The binder covers a surface made of two parts of its target, a serine/threonine protein kinase from Mycolicibacterium insubricum. One is a stretch of loops with a short strand between them, and the other is a helix near the end of the chain. All structures and binding effects described here are computed, and none has been measured.

The target, possibly a single domain of the protein: MLPPGIDGNGCAPDTAGSTQPSIVCKGSGTAGDPSRLTLTGAGDKAGLDAAFNQVVNRTKVVLCPGNIQSPGPWRRSAAPQVSAGTLMCGWQDKTPVVAWTDESRLLVVVAEGAPGVDALTALYRWWTTHS

The starting design, a 92-residue minibinder: GESEAERKYRAFLKALEEAARLVERGESDEAVLRVIKRRSSPEMFRLFREMFRKYRRQGWSPREIIEMAYQLVANSGNYELAKERIRRSLRQ

In silico complex, binder last:
Amino acid sequence: MLPPGIDGNGCAPDTAGSTQPSIVCKGSGTAGDPSRLTLTGAGDKAGLDAAFNQVVNRTKVVLCPGNIQSPGPWRRSAAPQVSAGTLMCGWQDKTPVVAWTDESRLLVVVAEGAPGVDALTALYRWWTTHS
Amino acid sequence: GESEAERKYRAFLKALEEAARLVERGESDEAVLRVIKRRSSPEMFRLFREMFRKYRRQGWSPREIIEMAYQLVANSGNYELAKERIRRSLRQ
């Protein structure tokens, strides 16, 4: 299951040595969109949390735009009663990263953007419509 | 009973949910601000309007701003903390 608004064309199984099933999708080339999107499936909540923590551990975590807690819970305005998962904003070296979990699908999604001064903000804005 | 503070918090969250639906239908910024005003204390509306206009000037769409505000408010758990989080977003 892909997040909303994400086209499955250009996605392939991840051949890196991950212990969990992953796919990697190339970015659209549109400014502000991620250059790379990695989706990892987990078998249960504990596996989901472990996979997400691996991403967090390799990321220089910062507050999300608007001073939003990171990592922290996130919810859709269309589904207000239930936290949908955990969201994190940060940097892996010069690469901006927005990563989140979707607990209902047991997915970890990692979006990487192109480097740049406002790049994390652009990636977060993209996230608001693709989560 | 629900306290007055809890009622204010729930009303503001519902206003953001309604605003998101207006944005999905392509309604104007003024329609969005009107819905928020109707369900907000004067101080909360002033803070929200200031934040909304700031991010619009920075090129954010109304949809992006509403979802960001929703994250700030829904994760706060109460009206006074929600106001403070919006206030902090203005200082950035």

On the target, the loop and strand region runs from Pro65 to Pro80, and the helix presents Thr121, Tyr124, Arg125, Thr128 and Thr129. The binder lays its fourth helix across both. Every replacement is made in the binder, and each variant is compared with the baseline, the best design up to that point.

## Variant 1: p.Glu64Asn

Binder Glu64, in the fourth helix, lies against the target's Arg125 and forms a salt bridge with it. The replacement is expected to hurt badly, and the complex can no longer be modelled with confidence. Asparagine is shorter and neutral, so lost reach and lost charge may both matter.

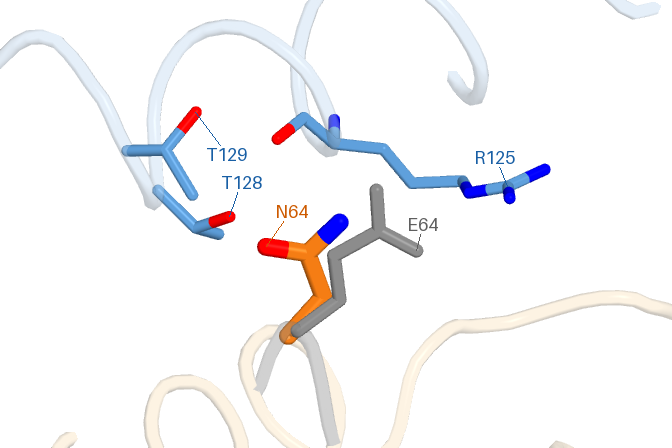
p.Glu64Asn laid onto the baseline pose, with the old side chain gray, the new one orange, and target Arg125, Thr128 and Thr129 blue. Only one of the repeated predictions is pictured each time, with dashes for its possible hydrogen bonds; a bond that most other predictions lack is treated as absent in the text.

## Variant 2: p.Tyr55Ala

Tyr55, in the binder's third helix, only grazes target Gly66. With alanine, the modelled interface deteriorates sharply. Ala55 has no lasting contact with the target, but so small a loss hardly explains the result. The ring may help hold the binder's own helices in place.

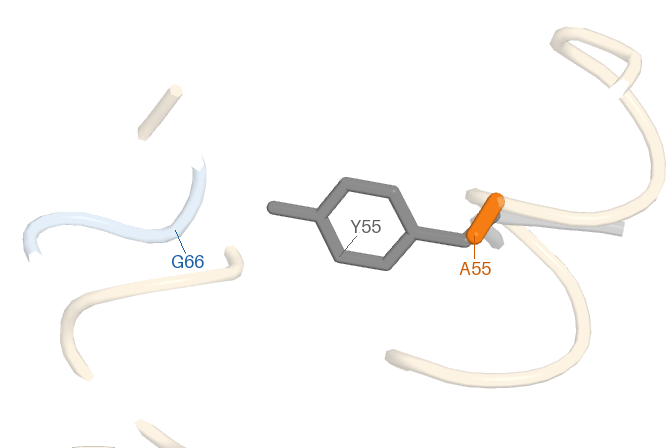
p.Tyr55Ala beside target Gly66.

## Variant 3: p.Leu72Phe

Leu72, in the binder's fourth helix, rests against Ile68 of the target. This variant is expected to be a much weaker binder, and no reliable pose emerges. Both side chains are hydrophobic, which suggests that the larger, flatter ring does not fit.

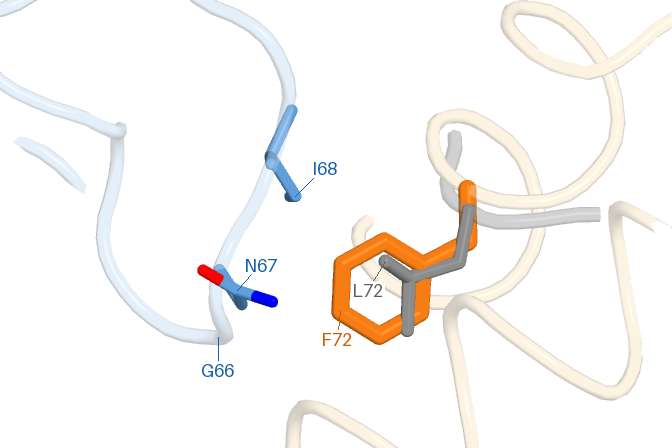
p.Leu72Phe near target Gly66, Asn67 and Ile68.

## Variant 4: p.Glu64Thr

Threonine now replaces the glutamate that pairs with target Arg125. The modelled interface deteriorates severely, leaving the binder's placement uncertain. Like asparagine, threonine is short and uncharged, and its branching is also poorly suited to a helix.

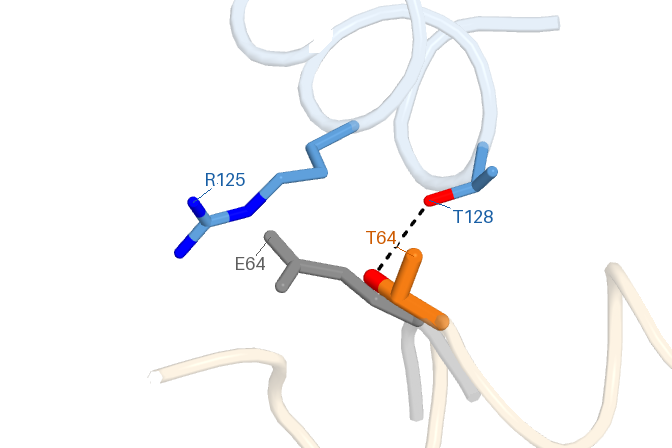
p.Glu64Thr with target Arg125 and Thr128.

## Variant 5: p.Glu17Gln

Glu17, in the binder's first helix, leans on target Pro80. Glutamine is expected to help, and this variant becomes the baseline.

Gln17 exchanges the proline contact for a hydrogen bond to the backbone of target Ser77, and binder Ala74 now meets target Arg75. An amide can donate a hydrogen bond where a charged carboxylate cannot, which may suit this loop's backbone.

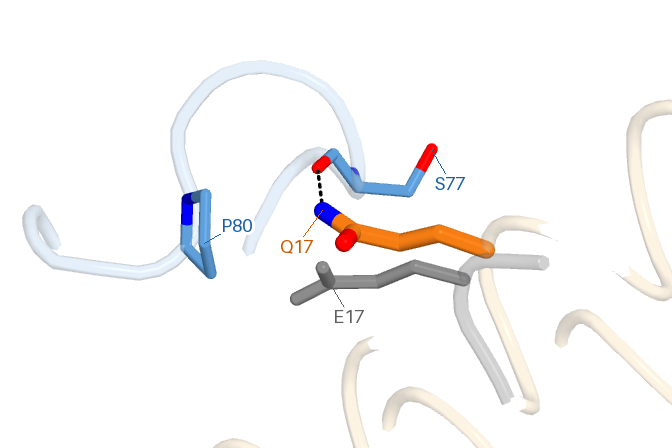
p.Glu17Gln beside target Ser77 and Pro80.

## Variant 6: p.Ala20Glu

Ala20, about a turn further along the binder's first helix, makes no consistent contact with the target. The modelled interface is about as good with glutamate, so the baseline stands.

Glu20 hydrogen-bonds to target Ser77, and binder Tyr70 picks up contacts with target Arg75 and Arg76. The cost of taking a carboxylate out of water may offset these gains.

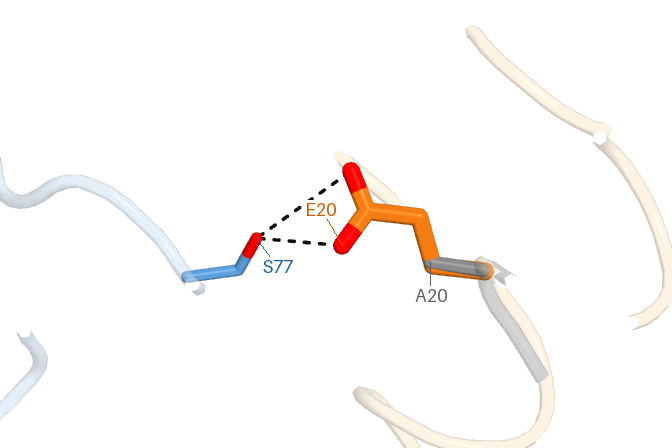
p.Ala20Glu beside target Ser77.

## Variant 7: p.Tyr55Met

Methionine takes the place of the tyrosine that brushes target Gly66. A much weaker binder is expected.

Met55 does not settle against the target. Binder Met68 gains target Ile68, but Ala74 loses target Arg75, and Arg88 loses its backbone hydrogen bond to target Asn67. These scattered changes suggest that the tyrosine supports the binding face in a way neither alanine nor a flexible hydrophobic chain can.

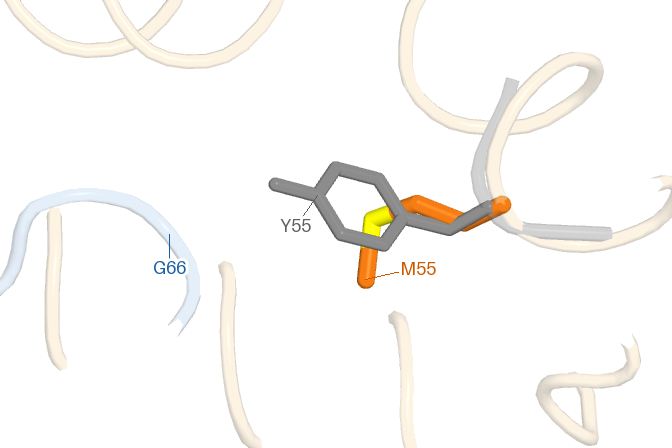
p.Tyr55Met beside target Gly66.

## Variant 8: p.Gln71Phe

In the baseline, Gln71 of the fourth helix sits against the target's Trp74 and Trp127 and hydrogen-bonds to the backbone of target Arg75. Phenylalanine is expected to hurt greatly, and the model finds no dependable arrangement. The tryptophans might seem to invite a ring, but it cannot make the hydrogen bond and probably needs more room.

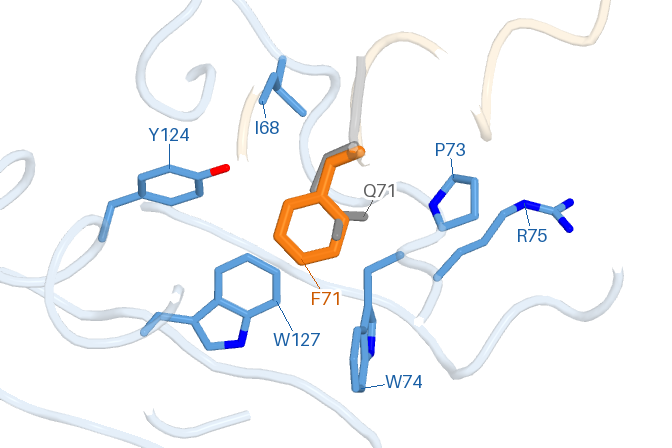
p.Gln71Phe laid onto the baseline pose, among target Ile68, Pro73, Trp74, Arg75, Tyr124 and Trp127.

## Variant 9: p.Ser89Leu

Ser89, in the binder's fifth helix, lies against target Gly66. Here the modelled interface deteriorates markedly.

Leu89 still touches Gly66, and binder Tyr70 gains target Arg76. However, the neighbouring Arg88 loses its backbone hydrogen bond to target Asn67, and Ala74 loses target Arg75. Glycine permits a close approach, and the bulkier leucine probably holds the helix away.

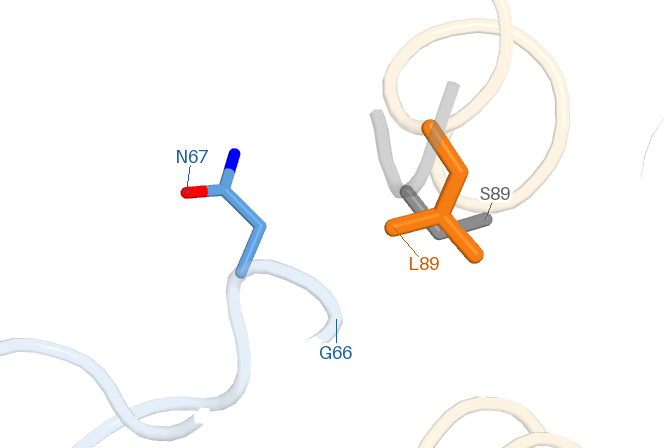
p.Ser89Leu near target Gly66 and Asn67.

## Variant 10: p.Ser89Tyr

The same serine, next to target Gly66, becomes tyrosine. This is expected to be a far weaker binder, with no trustworthy pose. Tyrosine keeps a hydroxyl but is larger even than leucine, so crowding is the likely common cause.

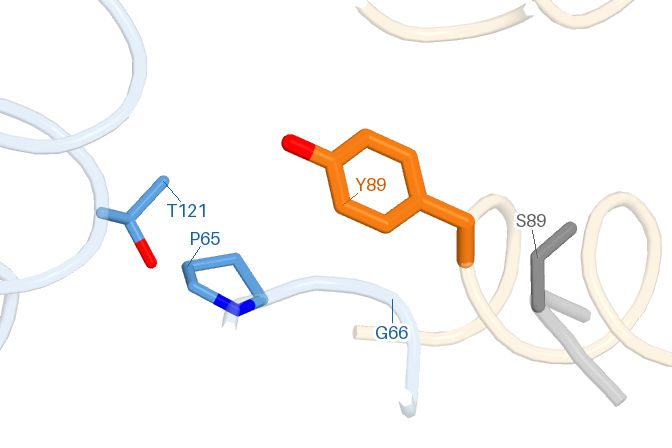
p.Ser89Tyr near target Pro65, Gly66 and Thr121.

## Variant 11: p.Glu64Asp

Aspartate shortens the binder's partner for target Arg125 by one methylene while keeping its charge. The replacement is expected to hurt a great deal.

Asp64 retains both the packing and the salt bridge with Arg125 and adds a hydrogen bond to target Thr128. Binder Tyr55 also bonds to the backbone of target Gly66. These contacts do not explain the outcome. Charge alone is evidently insufficient, and glutamate's length or greater preference for helices may matter.

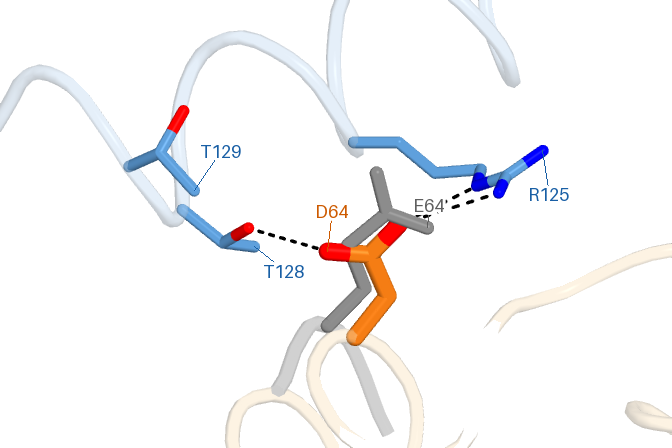
p.Glu64Asp with target Arg125, Thr128 and Thr129.

## Variant 12: p.Tyr70Ser

Tyr70, in the binder's fourth helix, covers target Ser77 and Pro80 in the baseline. With serine, the modelled interface deteriorates substantially.

Ser70 reaches only Ser77. Binder Gln17 moves its hydrogen bond from the backbone of target Ser77 to that of Ala78 and touches Pro80, while binder Glu67 bonds to Ser77. These adjustments apparently cannot make up for the ring's broad surface.

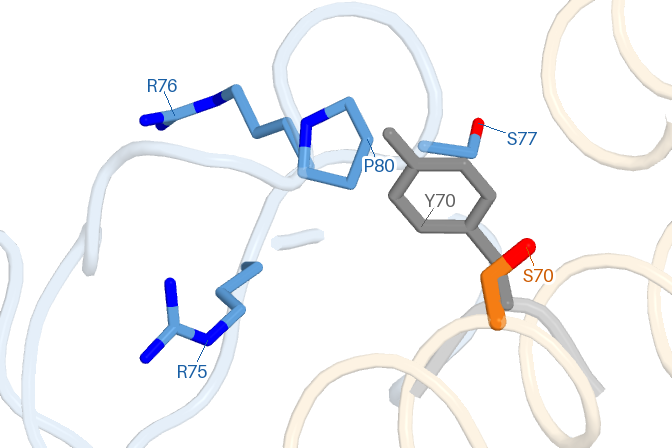
p.Tyr70Ser beside target Arg75, Arg76, Ser77 and Pro80.

## Variant 13: p.Arg91Asp

Arg91, near the end of the binder's fifth helix, has no persistent partner on the target. Reversing its charge is expected to make little difference, and the baseline is kept. Asp91 just skims target Asn67, consistent with a tolerant position at the rim.

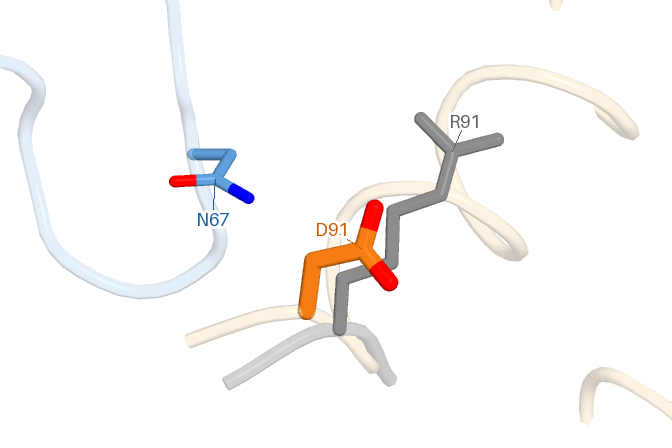
p.Arg91Asp beside target Asn67.

## Variant 14: p.Glu64Leu

Leucine replaces the glutamate salt-bridged to target Arg125. The variant is expected to be a much weaker binder, and its docking is unresolved. Leucine favors helices and could lie along the arginine, but cannot pair with its charge. Taken with asparagine, threonine and aspartate, this suggests that the site needs charge and reach together.

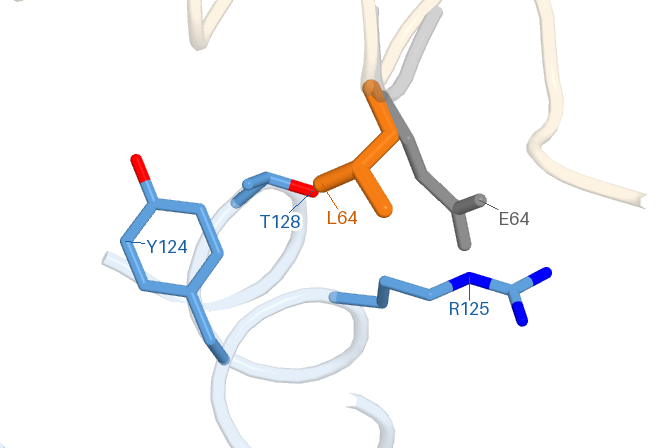
p.Glu64Leu laid onto the baseline pose, with target Tyr124, Arg125 and Thr128.

## Variant 15: p.Tyr70Phe

This replacement removes the hydroxyl from the ring that lies over target Ser77 and Pro80. The modelled interface improves, and Phe70 joins Gln17 in the baseline.

Phe70 keeps those contacts and extends to target Arg75 and Arg76. Since serine retains a hydroxyl and fares poorly, the ring seems to be what counts, and it may sit more snugly without a polar tip. Tyrosine reaches the same arginines in variant 6 without a predicted gain, so the added contacts are probably only part of the explanation.

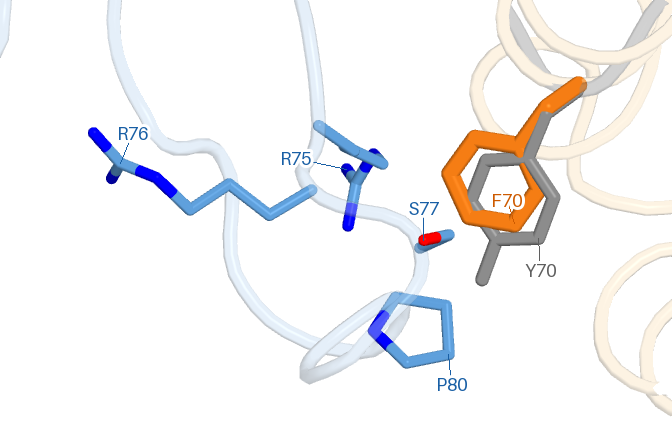
p.Tyr70Phe beside target Arg75, Arg76, Ser77 and Pro80.

## Variant 16: p.Gln71Phe

This replacement returns, now next to Phe70, with Gln71 still touching target Trp74 and Trp127 and bonding to the backbone of target Arg75. Once more it is expected to hurt severely, and no convincing complex forms in the model. The new neighbour apparently relieves neither the extra bulk nor the missing hydrogen bond.

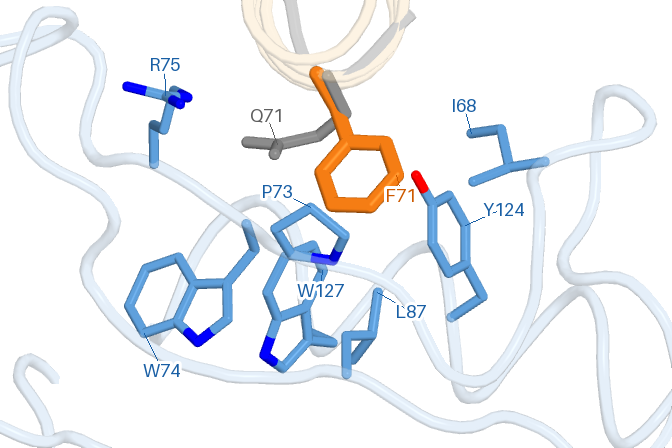
p.Gln71Phe among target Ile68, Pro73, Trp74, Arg75, Leu87, Tyr124 and Trp127.

## Variant 17: p.Gln17Arg

Binder Gln17 hydrogen-bonds to the backbone of target Ser77. Arginine is expected to give a binder of similar strength, so glutamine stays.

Arg17 rests against Ser77 without that hydrogen bond. The bond therefore seems dispensable, and the earlier gain may owe as much to removing glutamate's negative charge.

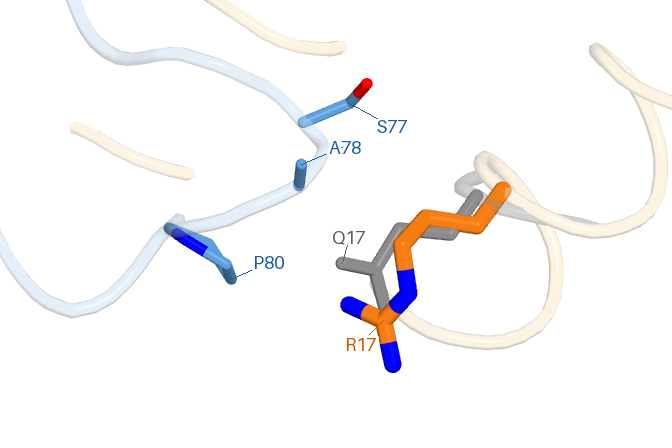
p.Gln17Arg near target Ser77, Ala78 and Pro80.

## What the target wants

The best design carries p.Glu17Gln + p.Tyr70Phe. Its interface is modelled with confidence, and it is expected to be a much stronger binder than the starting design.

Its sequence: GESEAERKYRAFLKALQEAARLVERGESDEAVLRVIKRRSSPEMFRLFREMFRKYRRQGWSPREIIEMAFQLVANSGNYELAKERIRRSLRQ

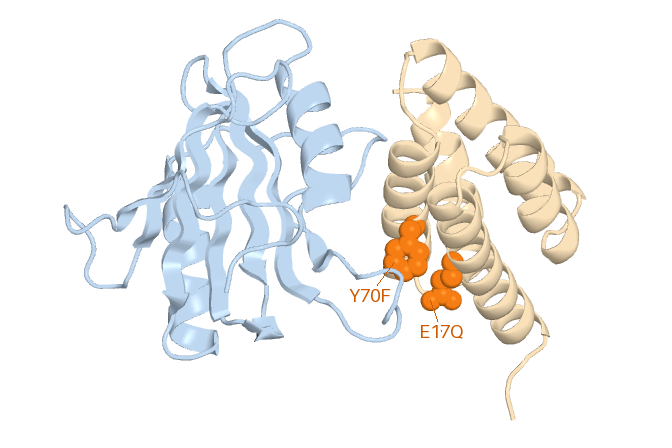
The final complex, with the target pale blue, the binder pale orange, and side chains that differ from the start as orange spheres.

Against the target's helix, the predictions favor glutamate at binder position 64, paired with Arg125, over a shorter acid or any neutral residue tried. Binder Trp60 and Met68 add hydrophobic contact with target Tyr124, although neither is varied here.

Along the target's strand and loops, they favor glutamine at binder position 71, bonding to the Arg75 backbone, and leucine at 72, against Ile68. Phenylalanine is best avoided at both. It belongs at position 70, where a nonpolar ring spans the target from Arg75 to Pro80. Nearby, position 17 prefers glutamine to glutamate and accepts arginine about equally well.

Around target Gly66, the predictions favor a small residue such as serine at binder position 89, and tyrosine at 55 despite its slight direct contact. Binder positions 20 and 91 tolerate an acid but gain nothing from it. Throughout, an extra hydrogen bond is a poor guide to predicted strength unless the side chain's size and charge also suit the site.